The target is FliW, a flagellar assembly factor from an unclassified candidate division Zixibacteria; the sequence used here may be only one domain of it. In bacteria, FliW proteins bind flagellin, the building block of the flagellar filament.

Target sequence: MRLFTTRFGELDVSEKEIITFKDGILGLENLTRYLILRPPESQPLAWFQSTDKPEIALPVISLQFINLNYELDLDPKSEKDLELKRGGQLEAYFVVYLGKEHGSSQVNLATPIVVNPASRLGKQVLQERKQQPSRFNLLELLE

The site has two characters. One part is greasy, built from P44, L45, F65 and the leucines L138, L139, L141 and L142. Around it lie polar and charged groups: R7, E143 and the loop running from E101 through H102, G103 and S104 to S105. The binder is a 71-residue minibinder with three helices.

Starting binder sequence: DLAEAVEIAFLLLALLARQGKLTEKERRKFARRLRKLVRKVAKASDEESREELAREIRKYRRDLEEAARRN

Predicted starting complex, target first:
């Protein structure tokens, strides 16, 4: 299908590439369908592009790029919501707040976005007690 | 947005340096180039200048990625 986006222009997208967030993402709960885009000029960032609203694209960074021993703690309801199977693997992403001064971008480690690529389902989850304060300087986490 | 593009380039430099994909000499060289780009972006006031800076930022990123591939 052809998809118009404000940031990335028109994209040719397979339905199989769409990730469904049944509960949405915080602040955007009415948007449930996203593409994960990795434009070369955005590395190390990826973008969660809404398929419903062309102007909504969330910059995120994958857990694997962060210099942090981070344990993702999922309750059984979240595992069921993601249709996680035994031995299945999940991807974790964090929303990035791009800073206006260089080196000032921040990331919220308290509410990761978890994706099960096998089921193409996603869910934003709260990680209680793991991260205080709720925002961290992203540059320090990459170094 | 040029300021956004420069910030993302900073993040790429930091990631590649952490991964050991740049020599110390390369890291310093790319850091100096990026600081110059930051200053140019702050001064750019017309569309032609901004288009040229966008091309410079893309070249910066290509050069950085190529340096990382060599190491």
């Amino acid at each position: 299908m052809r998809l118009f986006t404000t940031r990335f222009g028109e994209l040719d997208v397979s339905e199989k590439e769409i990730i469904t967030f049944k509960d949405g993402i915080l602040g955007l709960e009415n948007l449930t369908r996203y593409l994960i885009l990795r434009p070369p000029e955005s590395q190390p960032l990826a973008w969660f592009q809404s398929t419903d609203k062309p102007e909504i694209a969330l910059p995120v960074i994958s857990l694997q790029f962060i210099n942090l021993n981070y344990e993702l703690d999922l309750d059984p309801k979240s595992e069921k919501d993601l249709e996680l199977k035994r031995g299945g693997q999940l991807e974790a992403y964090f929303v990035v707040y791009l800073g206006k001064e260089h080196g000032s971008s921040q990331v919220n480690l308290a509410t990761p976005i978890v994706v099960n690529p096998a089921s193409r389902l996603g869910k934003q989850v709260l990680q209680e007690r793991k991260q205080q304060p709720s925002r961290f300087n992203l540059l320090e986490l990459l170094e | 947005d040029l300021a956004e593009a420069v910030e993302i380039a900073f993040l790429l430099l930091a990631l590649l340096a952490r991964q050991g994909k740049l020599t110390e000499k390369e890291r310093r060289k790319f850091a100096r180039r990026l600081r110059k780009l930051v200053r140019k972006v702050a001064k750019a006031s017309d569309e032609e200048s901004r288009e040229e800076l966008a091309r410079e930022i893309r070249k910066y990123r290509r050069d950085l990625e190529e340096a990382a591939r060599r190491n």

Most of its modelled contacts come from helix 1. There, the binder's L11 and L15 meet the greasy patch, E4 pairs with the target's R7, E7 hydrogen-bonds in the loop, and R18 reaches N67 and the end of the target chain. R61, on helix 3, hydrogen-bonds to the target's backbone near P40. All the structures here are models, and every verdict on binding is computed too, drawn from how a structure prediction model scored the interface; nothing was measured.

The first step paired the mutations E4D and V6L, both on helix 1. The double mutant is less likely to bind, by the model. In the reference, E4 formed a salt bridge with the target's R7 and lay against L98, while V6 touched H102. The mutant was not placed reliably, so its new contacts can't be read. D4 keeps the negative charge on a shorter side chain, which may suit R7 less well, but the pair doesn't show which mutation did the harm.

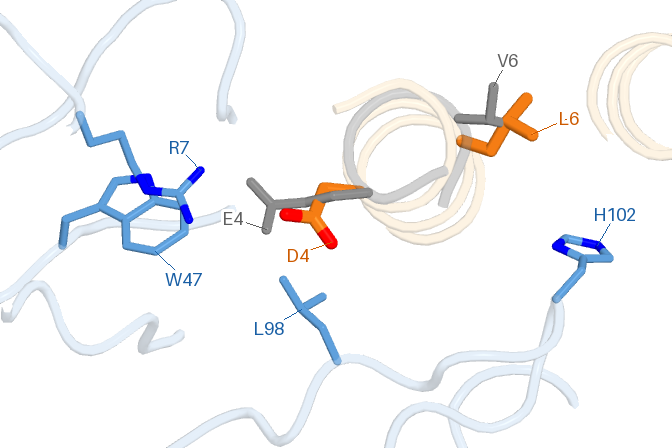
E4D and V6L near the target's R7, W47, L98 and H102, with the old side chains in gray, the new ones in orange and the target's residues in blue. These views use one predicted model apiece and draw its polar contacts as dashes; the text goes by what most predictions agree on, which may be fewer bonds.

The next step, again from the starting design, combined E7S and A14V. It ranks far lower than the reference. E7 had been busy: it lay against H102 and hydrogen-bonded to the S105 side chain and to the backbone of G103 and S105. A14 only grazed L139, L142 and E143. Serine is short and uncharged, so it probably could not replace that whole set of contacts, though A14V may have contributed and the model gave no trustworthy pose.

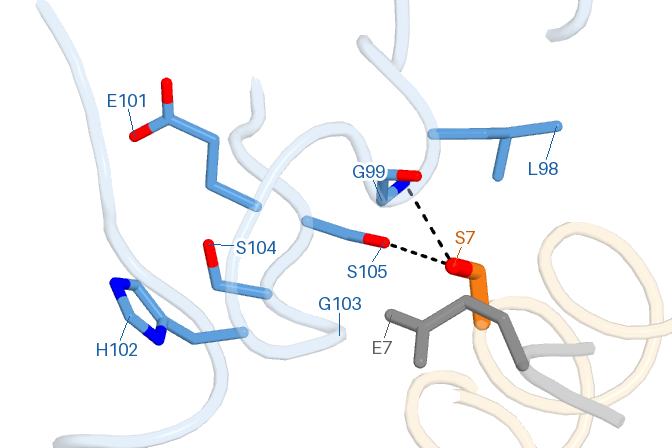
E7S beside the target's loop residues E101, H102, G103, S104 and S105.

L11F came next, alone. This mutation is predicted to diminish binding. L11 sat on helix 1 against the target's P44, L138 and L142, in the greasy part of the site. Phenylalanine is also greasy, so polarity can't be the problem; its larger ring may not have fitted in this version of the binder. The uncertain placement leaves that as a guess.

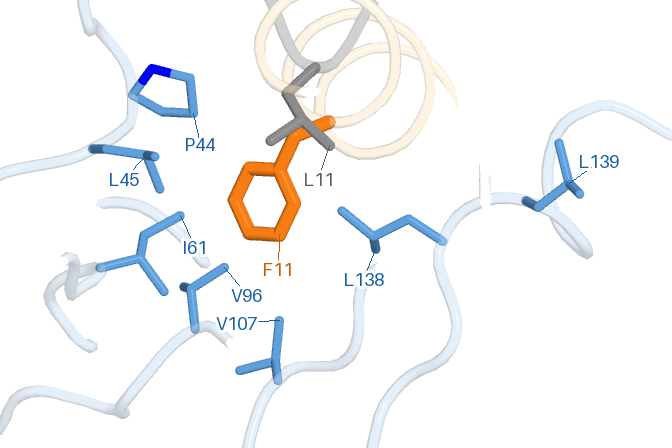
L11F among the target's P44, L45, L138 and L139.

Then E4D returned, this time with F10W. The predicted effect is close to nil, and the reference stayed put. D4 still touched L98 but lost the salt bridge to R7, and W10 kept F10's contact with H102, one aromatic ring replacing another. Elsewhere, L11 gained L45 and V38, on helix 2, let go of H102. Losing the salt bridge carried no visible net cost here, although F10W could have masked one.

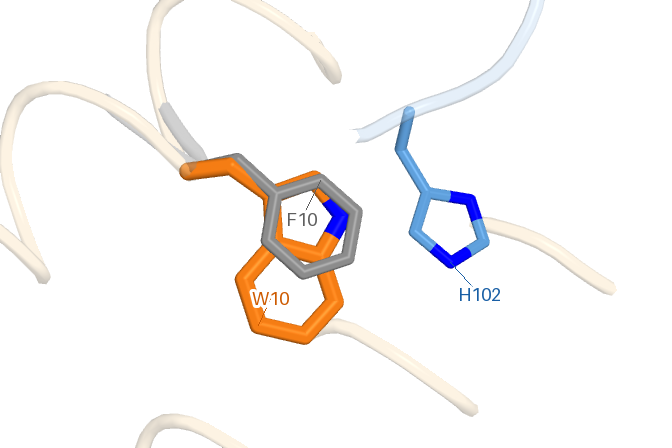
F10W facing the target's H102.

R58K, on helix 3, was tested by itself. It is expected to leave affinity about where it was. Neither the arginine nor the lysine had a steady contact with the target, and both carry a positive charge, so a flat result is what one would expect.

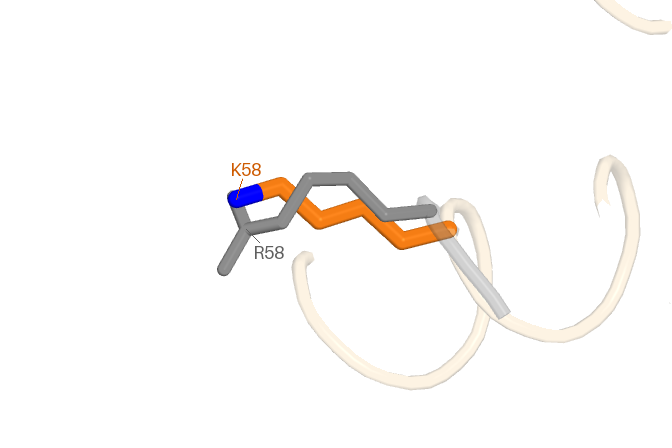
R58K on the binder's helix 3, with no target residue close enough to be drawn.

The following step joined L12A, on helix 1, with R50K, on helix 3. The pair is more likely to bind, by the model, and became the new reference. L12 had rested on the target's Q43; A12 only brushed Q43 and P44. Residue 50 had no steady contact before or after. A large greasy side chain against polar Q43 may have been worth little, but the contacts alone, which also lost V38 on H102, don't explain the gain, and R50K can't be ruled out as a contributor.

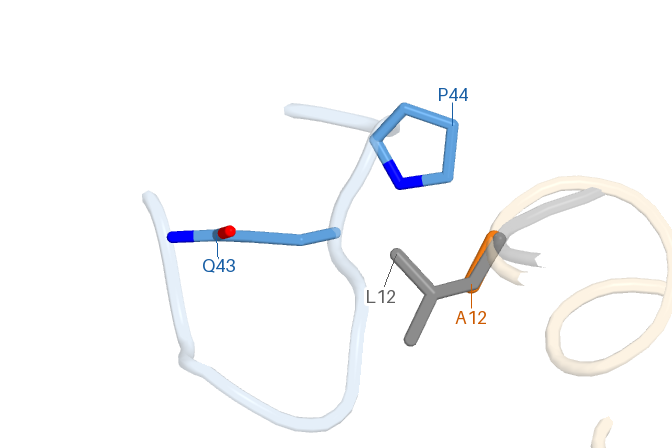
L12A near the target's Q43 and P44.

With A12 and K50 in place, F10N and R61N were made together. They are expected to reduce affinity. N10 still touched H102 and even added a hydrogen bond to it. N61, however, lost R61's hydrogen bonds to the backbone of P40, E41 and Q43 and merely grazed E41. Asparagine is shorter and uncharged, so the loss at 61 is the likelier culprit, though the two were not separated.

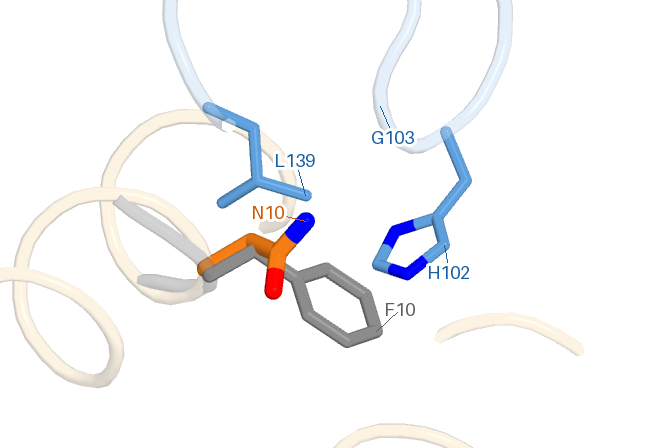
F10N near the target's H102, G103 and L139.

A3G and F10Q followed, both on helix 1. Together they rank level with the reference. A3 had scarcely met the target's K100, and G3 did not meet it steadily. Q10 gave up H102 and lay against L139 instead, while V38 picked up H102. R18 exchanged its hydrogen bond to N67 for one to the backbone of L141. Small gains and losses may have cancelled; at the least, an aromatic ring at 10 did not look essential.

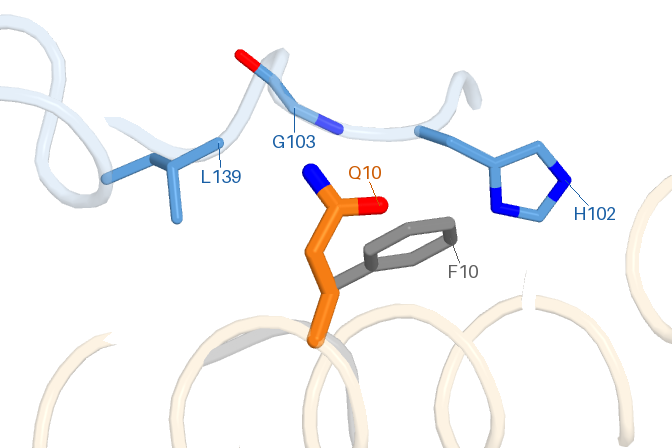
F10Q near the target's H102, G103 and L139.

Next came E4Y with E7Q. The predicted effect is strongly negative. E4 had its salt bridge with R7, and E7 its hydrogen bonds to S105 and to the backbone of G103 and S105. Both mutations removed a negative charge, and tyrosine can't form a salt bridge with R7, which may be why the pair fared so badly. The model found no dependable pose, and the blame can't be divided.

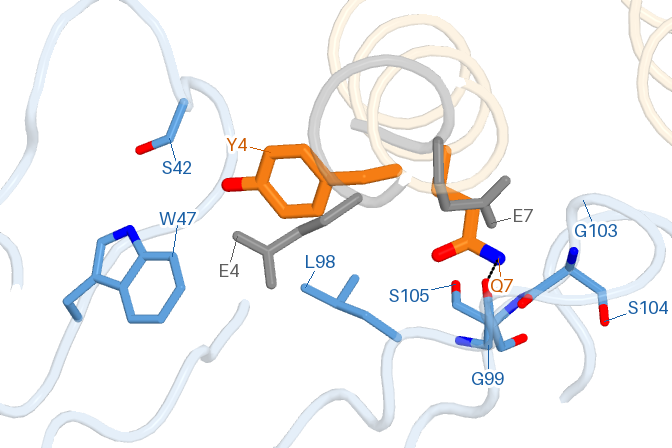
E4Y and E7Q near the target's S42, W47, L98, G103, S104 and S105.

L11T and R18N were then introduced together. The double mutant is far less likely to bind, by the model. L11 had covered P44, L138, L139 and L142, while R18 hydrogen-bonded to N67 and to the backbone of F65 and L142 and lay near E143. Threonine is smaller and more polar than leucine, and asparagine lacks arginine's length and charge. Either change could plausibly hurt, and with no reliable placement they can't be told apart.

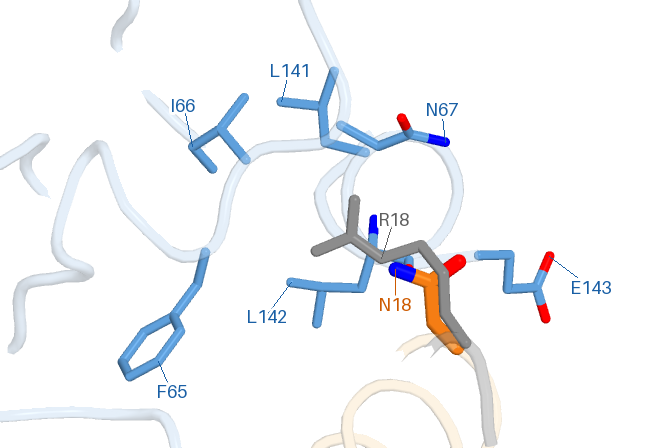
R18N, laid onto the earlier design's pose, near the target's F65, N67, L141, L142 and E143.

L11F was tried again, alone, now on the reference carrying A12 and K50. It is predicted to weaken binding severely, a larger drop than on the starting design. The leucine it replaced touched P44, L138, L139 and L142. Once more the extra bulk may have been poorly accommodated, and once more the pose was too uncertain to check.

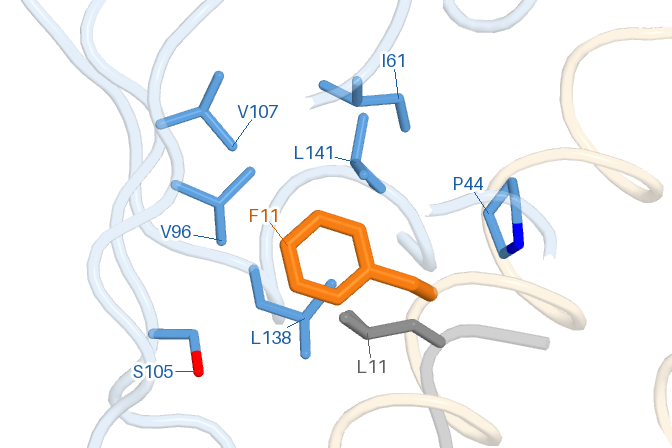
L11F among the target's P44, S105, L138 and L141.

F10L and Q19I made the next pair, both on helix 1. It ranks far lower. F10 had touched H102, and Q19 had only skimmed F65. Both new side chains are greasy, yet neither was placed with confidence. The earlier contacts were too modest to account for so large a fall, so the cause stays open.

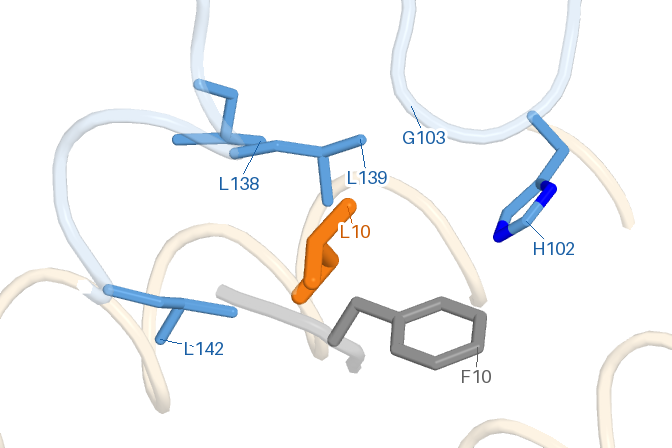
F10L near the target's H102, G103, L138, L139 and L142.

F10G was a single mutation at the same position. It is predicted to boost binding, and it became the reference. Glycine has no side chain to speak of, so only faint contact with H102 and L139 remained. Around it, L11 gained L45, and L34 and V38, both on helix 2, came to rest on H102, while R61 lost its hydrogen bond to the backbone of E41. Removing the bulk may have let the neighbours sit closer.

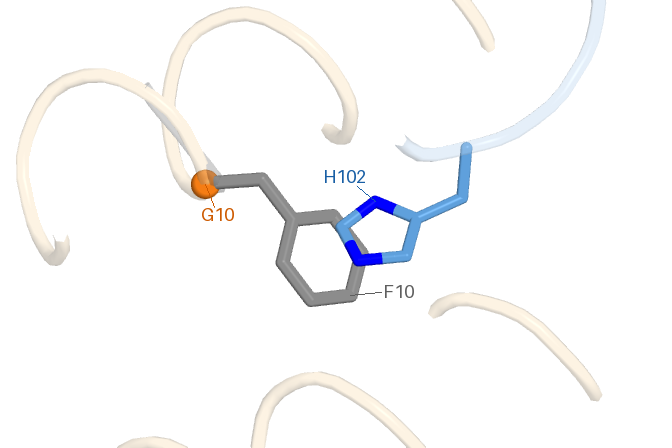
F10G beside the target's H102.

On that background, L11F was combined with A31K, on helix 2. The pair is expected to enhance affinity, and it was carried forward. F11 kept P44, L45, L138 and L142, gave up L139, and added L98 and S105. E7 gained a hydrogen bond to H102 but no longer lay against S105, and L34 left H102. K31 had no steady target contact. The space freed by G10 may have helped the ring fit, but A31K came along too, so the reversal at 11 can't be pinned on one cause.

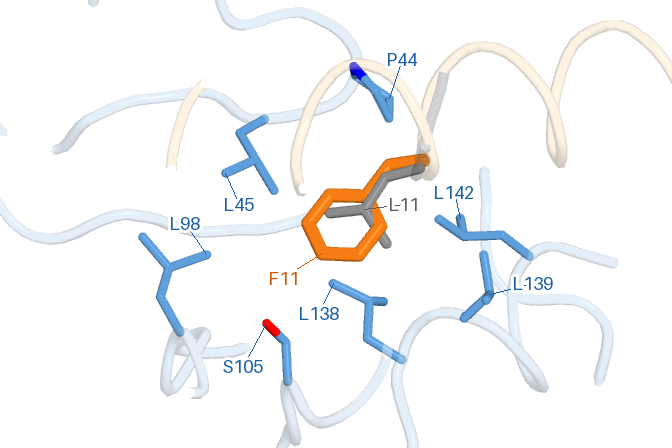
L11F among the target's P44, L45, L98, S105, L138, L139 and L142.

R35G and V38A, both on helix 2, were tested next. The predicted change is negligible, so the reference stayed. Position 35 had no steady contact either way, and A38 still touched H102 despite being smaller. E7 gained a hydrogen bond to the backbone of S104 and L34 regained H102, while R61 drew away from E41. Alanine seems to be enough to meet H102 here.

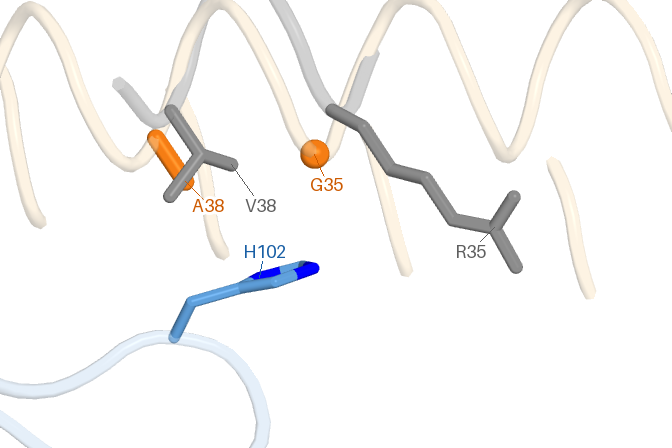
R35G and V38A, with the target's H102.

L37I, also on helix 2, was made alone. By the model, it neither helps nor hurts. The residue had no steady target contact in either form, and leucine and isoleucine are equally greasy and alike in size. E7's new hydrogen bond to the backbone of S104 and A14's new contact with E143 brought no visible benefit.

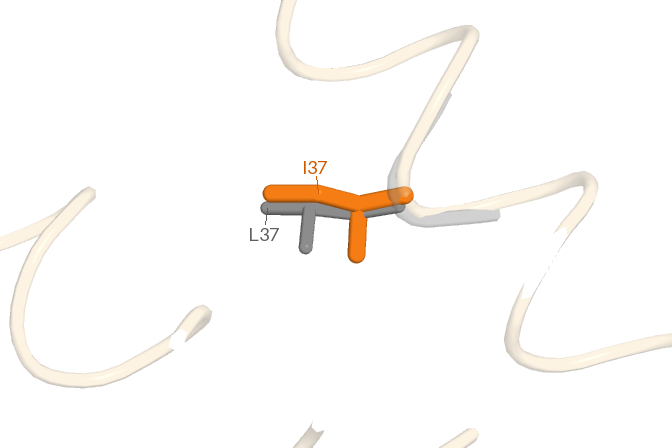
L37I on the binder's helix 2, with no target residue close enough to be drawn.

F11M then came with A14G, both on helix 1. The double mutant is less likely to bind, by the model. M11 held P44, L45, L138 and L142 but lost L98 and S105, and G14 only grazed L142, which A14 had touched properly. R18 also lost its hydrogen bond to the backbone of L141. Methionine is greasy but not aromatic, and may fill this spot less fully than phenylalanine, though A14G may share the blame.

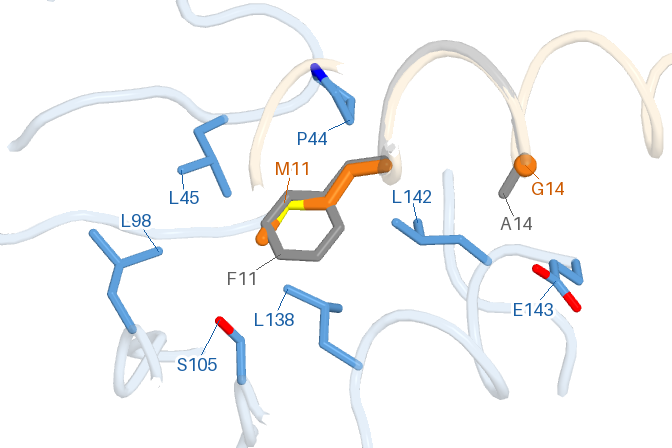
F11M and A14G near the target's P44, L45, L98, S105, L138, L142 and E143.

The best design overall is therefore the one with L12A, R50K, F10G, L11F and A31K, predicted to bind far better than the starting design.

Final binder sequence: DLAEAVEIAGFALALLARQGKLTEKERRKFKRRLRKLVRKVAKASDEESKEELAREIRKYRRDLEEAARRN

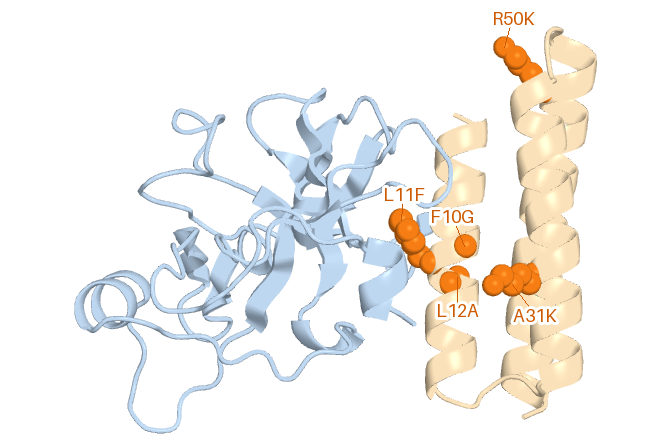
The whole final complex, with the target in pale blue, the binder in pale orange and the side chains that differ from the start as orange spheres.

What does this target want from a binder? The predictions favor a first helix that carries most of the interface. Its centre, position 11, needs a large greasy side chain against P44, L45, L138 and L142. Phenylalanine was favored only once G10 and K31 were present, and leucine was the safer choice before that. L15 adds greasy contact with P44 and F65, but was never tested. Position 10 did best as glycine, so bulk there isn't needed, and small alanine at 12 belongs to a favored pair.

Around that core, the site appears to reward charge and hydrogen bonding. Glutamate at 7 suits the loop from H102 to S105, and both steps that replaced it fell sharply, though each had a partner mutation. E4 pairs with R7, but its worth is less certain, since E4D came out level in one pairing. R18 and R61 reach the target's backbone with long, charged side chains, and shortening either to asparagine came with a predicted loss, again in pairs. Small residues at 14 and 38 look sufficient.

The things to avoid, then, are trading away E7, shortening R18 or R61, putting a small polar residue at 11, and judging a bulky mutation there without regard to its neighbours. Changes at 37 and 58, away from the target, made little predicted difference.